# Minibinder substitutions against D,D-heptose 1,7-bisphosphate phosphatase

A phenylalanine beside a tyrosine in the C-terminal helix marked this site on D,D-heptose 1,7-bisphosphate phosphatase from Flavobacteriia. All structures and outcomes came from comparing computer predictions, not from measurements.

Target sequence: MLINKWGIDNTWTLFLDRDGVINERIFGGYVTKISEFVFLENSVQAIATLSNFFGLTFVVTNQQGIGKGIMTEGNLLDIHTYMCNEIVKNGGMINKCFFASNLIGDENDFRKPKPKMGELAKFEFPKVNFERSLMVGDTDTDIEFGKNLGMRTVRIKTEEPIGIEADLTVSSLFELSKIFFYEV

Starting 91-residue minibinder: MEELIEFVVSIVERILEAVREGDNREVAEELHDEFWERIDEVENPEEKRVIIRGYLSVLKEARGKSEEEQEALVEAFREKLREELEEIERQ

Each variant carried binder substitutions made in the reference, the best design up to that point.

## p.Ile5Val

Ile5, in binder helix 1, had no consistent target contact. Our calculations indicated that p.Ile5Val was neutral toward complex formation. Valine made none either, and the reference stood.

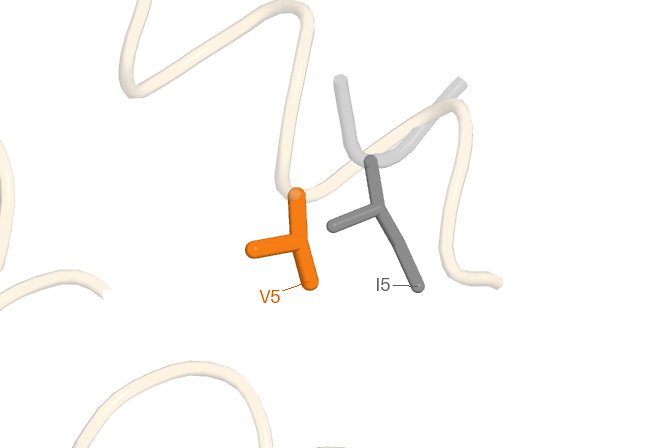
Binder substitution p.Ile5Val, old side chain gray and new orange, with no target residue (otherwise blue) near enough to draw. Each close-up shows one of several predicted models, with close polar atoms joined by dashes; the text counts only contacts that most of the models share.

## p.Arg49Tyr and p.Tyr55Gln

In helix 3, Arg49 grazed target Val88, Lys89 and Gly91, while Tyr55 grazed Phe181. With both substituted, predicted affinity was maintained. Tyr49 lay against target Asn52 and Gly91, and Gln55 against Phe181, but binder Leu59, Lys60 and Arg63 lost contacts, perhaps offsetting the gains. Neither substitution was kept.

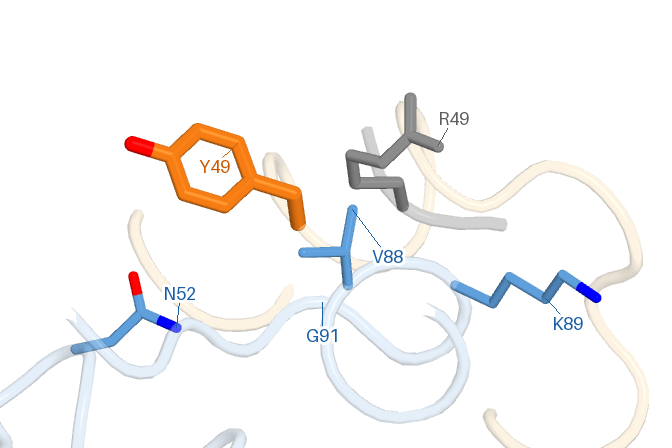
Substitution p.Arg49Tyr with target Asn52, Val88, Lys89 and Gly91.

## p.Leu56His and p.Arg63Tyr

Leu56, in helix 3, rested on target Thr49 and Asn52, and loop residue Arg63 hydrogen-bonded to the backbone of target Phe181, Tyr182 and Val184. Modelled engagement by this variant waned sharply. It could not be placed reliably on the target, leaving no contacts to interpret, and was dropped.

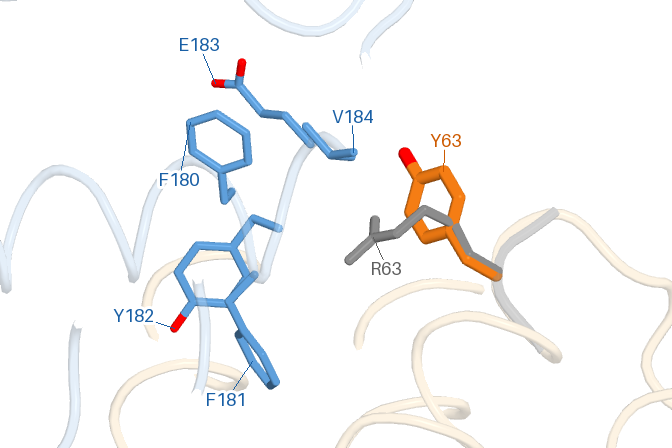
Substitution p.Arg63Tyr, overlaid on the reference pose, with target Phe180 through Val184.

## p.Leu56Phe

Here Leu56, against target Thr49 and Asn52, changed alone. Our calculations indicated that p.Leu56Phe disfavored complex formation. The ring also reached target Ala48, but binder Lys60 left target Phe53 and Arg63 lost its bond to Tyr182. The extra bulk may have displaced these neighbors, and leucine stayed.

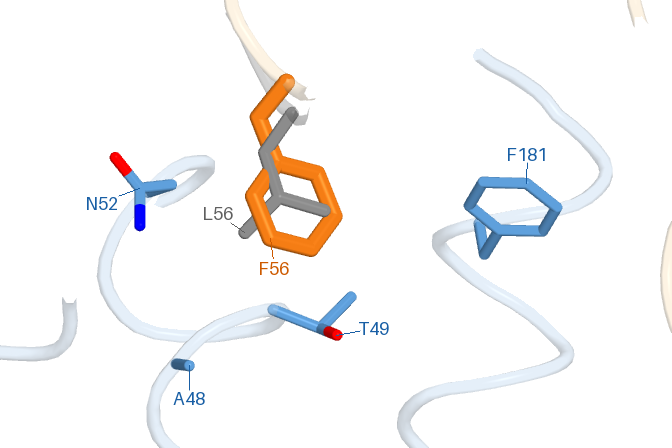
Substitution p.Leu56Phe with target Ala48, Thr49, Asn52 and Phe181.

## p.His32Asn, p.Trp36Phe and p.Arg53Lys

In helix 2, His32 touched target Phe181, and Trp36 touched Gln45 and Ala48; in helix 3, Arg53 hydrogen-bonded to the target backbone at Gly91 and Gly92. Predicted affinity was maintained. Asn32 retained Phe181, Phe36 retained Gln45, and Lys53 bonded to target Asn52 instead. The exchange seemed even and was not adopted.

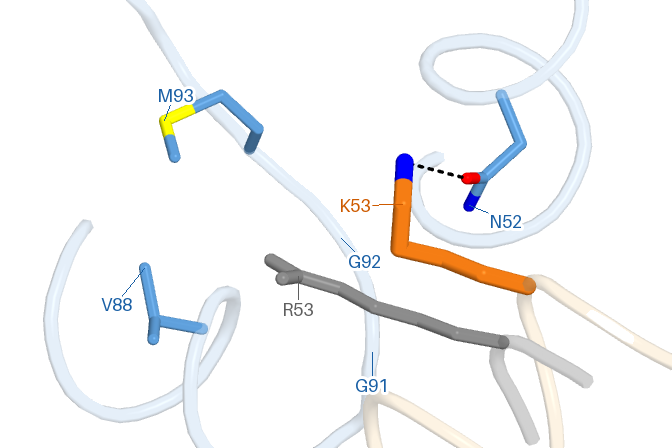
Substitution p.Arg53Lys with target Asn52, Gly91 and Gly92.

## p.Ala28Leu

Ala28, in helix 2, sat against target Tyr182. Modelled engagement by the p.Ala28Leu variant intensified. Leucine kept the same partner, probably covering more of the aromatic ring with its larger nonpolar side chain, while helix 3 contacts shifted around target Asn52 and Gly91. This became the reference.

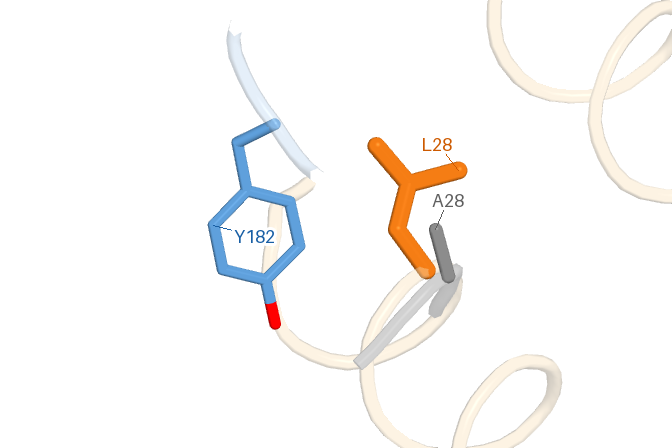
Substitution p.Ala28Leu with target Tyr182.

## p.Arg49Asn

Arg49 now hydrogen-bonded to the backbone of target Gly91 and lay against Gly91 and Met93. Our calculations indicated that p.Arg49Asn strongly disfavored complex formation. Asparagine bonded only to the target Val88 backbone. It was perhaps too short to cover Gly91 as arginine and tyrosine had, and arginine stayed.

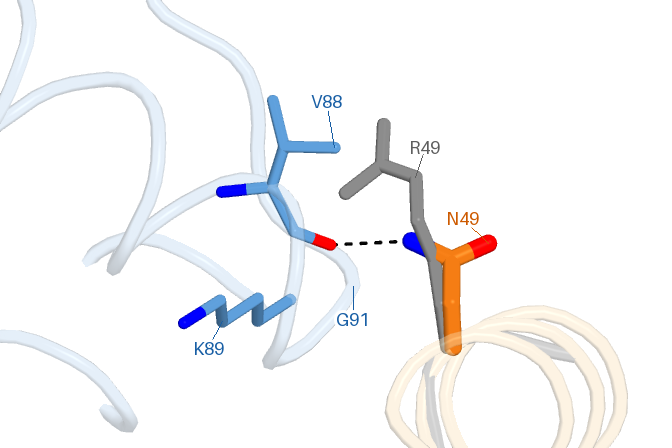
Substitution p.Arg49Asn, with the old binder overlaid on the new pose, beside target Val88, Lys89 and Gly91.

## p.Tyr55Val and p.Lys60His

In helix 3, Tyr55 contacted target Phe181 and Lys60 contacted Val184. Predicted affinity improved greatly. Val55 retained Phe181, His60 met target Phe53, and binder His32 gained target Phe174 and Lys178, although binder Glu29 approached the like-charged target Glu175. The smaller valine may have let the helices settle closer, but neither substitution was tested alone. Both entered the reference.

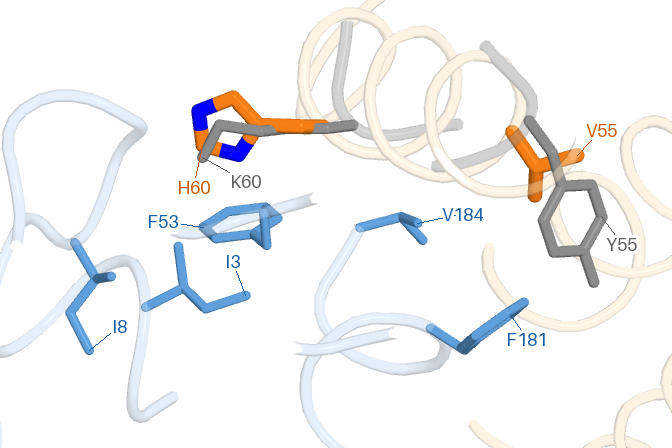
Substitutions p.Tyr55Val and p.Lys60His with target Phe53, Phe181 and Val184.

## p.Glu26Ala and p.Trp36Phe

Glu26, in helix 2, had no regular partner, while Trp36 touched target Gln45 and Ala48. Modelled engagement persisted essentially unchanged. Ala26 stayed unengaged, and Phe36 traded Ala48 for target Phe181, suggesting that a smaller ring sufficed. The reference stood.

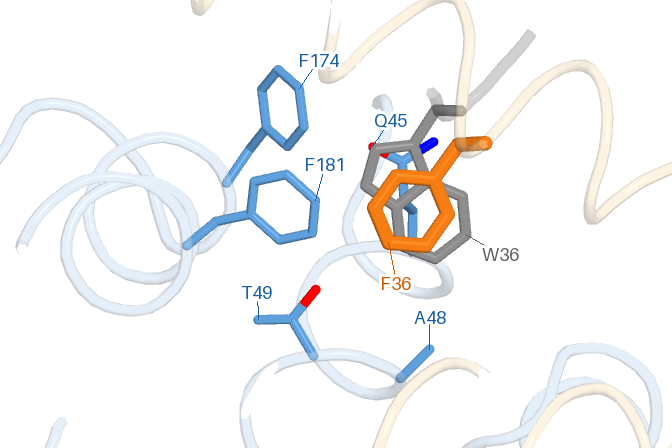
Substitution p.Trp36Phe with target Gln45, Ala48 and Phe181.

## p.His32Ala and p.Trp36Phe

His32 nestled among target Phe174, Lys178 and Phe181, with Trp36 still on Gln45 and Ala48. Our calculations indicated that the pair disfavored complex formation. Ala32 retained only Lys178, Phe36 touched Gln45 and Phe174, and binder His60 left target Phe53. Since the preceding variant tolerated Phe36, alanine's lost aromatic contacts were the likelier cause. The pair was dropped.

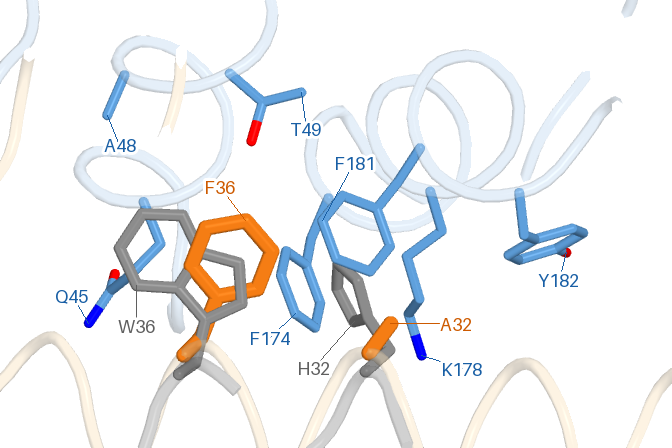
Substitutions p.His32Ala and p.Trp36Phe with target Gln45, Phe174, Lys178 and Phe181.

## p.Trp36Phe, p.Ile39Val and p.Arg53Lys

Trp36 touched target Gln45 and Ala48, Ile39 in helix 2 lacked a steady partner, and Arg53 hydrogen-bonded to target Asn52. Predicted affinity improved. Phe36 met target Gln45 and Phe181, Val39 remained unengaged, and Lys53 touched Asn52 without the bond. These contacts did not clearly explain the gain, and no substitution could be credited alone. All three entered the reference.

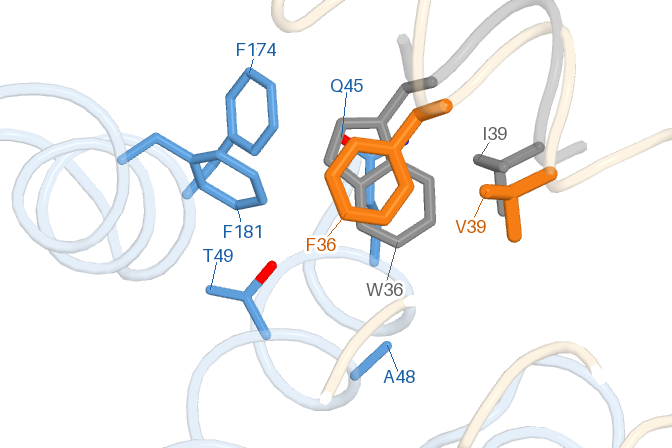
Substitutions p.Trp36Phe and p.Ile39Val with target Gln45, Ala48 and Phe181.

## p.His32Gln, p.Leu56Gln and p.Arg63Met

His32 contacted target Phe174, Lys178 and Phe181; Leu56 lay among Thr49, Asn52, Phe53 and Phe181; and Arg63 bonded to the Val184 backbone. Modelled engagement waned sharply. Gln32 touched target Phe181 and Tyr182, Gln56 swapped aromatic contacts for backbone hydrogen bonds to Thr49 and Phe180, and Met63 touched Tyr182 and Val184 without bonding. Polarity at position 56 or the lost arginine bond may have been costly. None was kept.

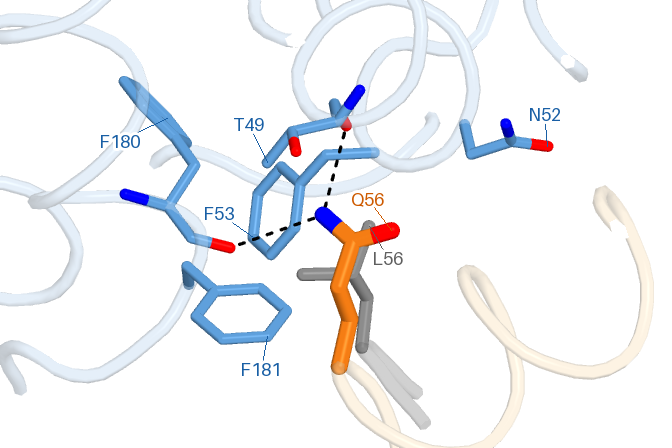
Substitution p.Leu56Gln with target Thr49, Asn52, Phe53, Phe180 and Phe181.

## p.His32Thr and p.Phe36Thr

His32 touched target Phe174, Lys178 and Phe181, and Phe36 touched Gln45 and Phe181. Our calculations indicated that the pair was neutral toward complex formation. Thr32 met target Phe181 and Tyr182, and Thr36 met Gln45 and Phe174. Binder Arg25 and Glu29 lost salt bridges, but Asp33 paired with target Lys178 and Asp40 bonded to Gln45, possibly compensating. The reference stood.

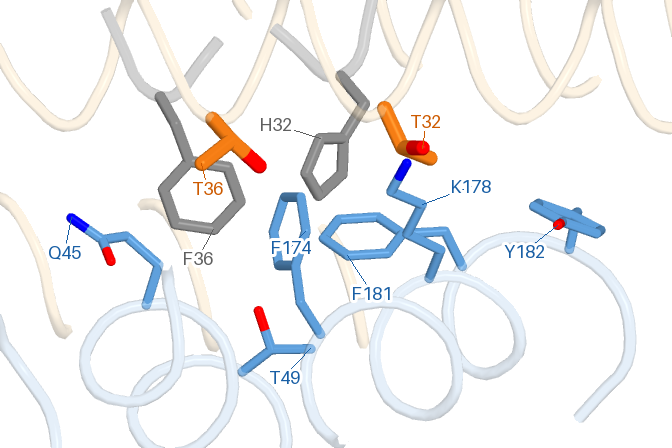
Substitutions p.His32Thr and p.Phe36Thr with target Gln45, Phe174, Phe181 and Tyr182.

## p.Glu29Tyr, p.Phe36Thr and p.Asp40His

Along helix 2, Glu29 formed a salt bridge with target Lys178 and touched Tyr182, Phe36 met Gln45 and Phe181, and Asp40 grazed Asn90. Predicted affinity worsened greatly. Tyr29 kept both partners without the charge pairing, Thr36 met target Gln45 and Phe174, and His40 only brushed Gln45 and Asn90. Thr36 had been tolerated before, so removing the acids was the likelier cost. The variant was dropped.

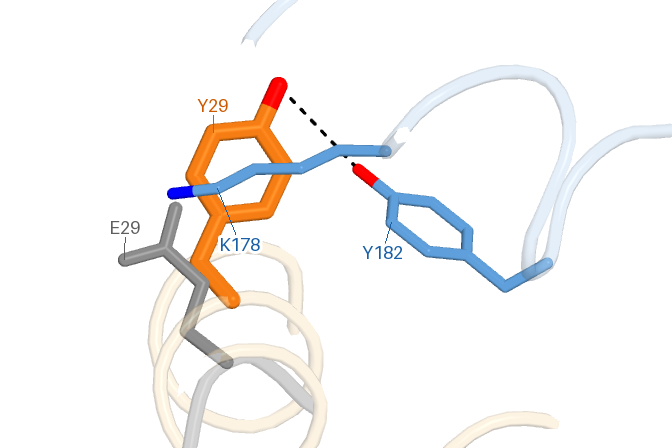
Substitution p.Glu29Tyr with target Lys178 and Tyr182.

## p.Arg25Asp and p.Glu29Thr

Arg25, in helix 2, formed a salt bridge with target Glu175, and Glu29 formed one with Lys178. Modelled engagement waned sharply. Asp25 merely brushed target Tyr182, while Thr29 hydrogen-bonded to Lys178. Poorer charge matching may have contributed, although the double-threonine variant had lost both bridges without penalty. Neither substitution was kept.

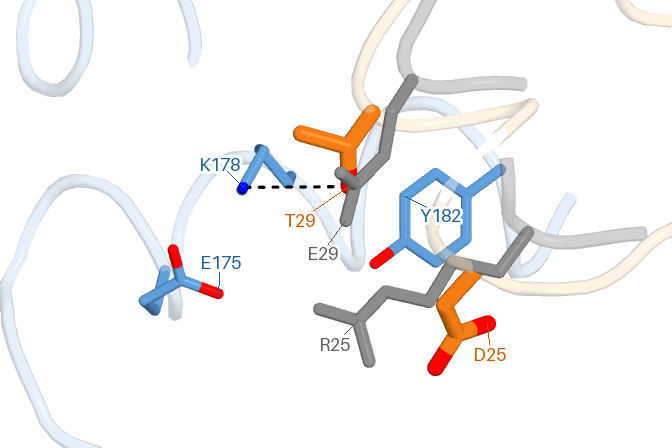
Substitutions p.Arg25Asp and p.Glu29Thr with target Glu175, Lys178 and Tyr182.

## The resulting design and the target's preferences

The best design combined p.Ala28Leu, p.Trp36Phe, p.Ile39Val, p.Arg53Lys, p.Tyr55Val and p.Lys60His. Its predicted binding was far better than that of the starting design, with a confidently modelled interface.

Final sequence: MEELIEFVVSIVERILEAVREGDNREVLEELHDEFFERVDEVENPEEKRVIIKGVLSVLHEARGKSEEEQEALVEAFREKLREELEEIERQ

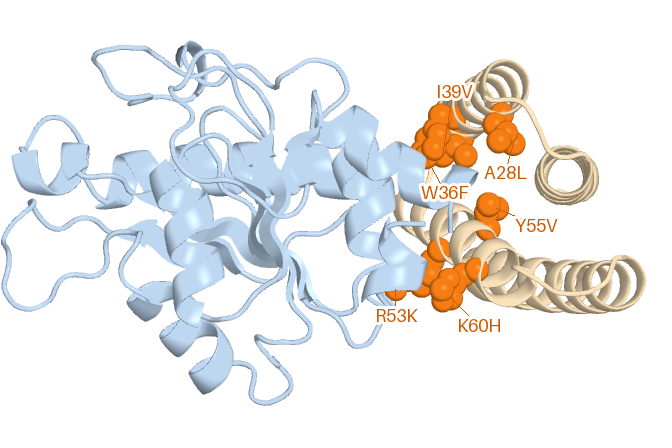
The final complex, target pale blue and binder pale orange, with substituted side chains as orange spheres.

The predictions favored surrounding target Phe181 with mostly nonpolar and aromatic side chains, here binder Ile15, His32, Phe35, Phe36, Val55 and Leu56. They also favored leucine at binder position 28 against target Tyr182, and Val55 together with His60, which reached target Phe53. At the edges, they preferred a long side chain at position 49 over target Gly91, and designs retaining Arg63 for backbone hydrogen bonding and Arg25 and Glu29 opposite target Glu175 and Lys178.

Binder positions 32 and 36 were more permissive, accepting paired threonines, though a variant with Ala32 fared worse. The clearest choices to avoid were a bulky phenylalanine at 56 and a short asparagine at 49. The predictions also disfavored combinations that removed Glu29, or that made position 56 polar while replacing Arg63.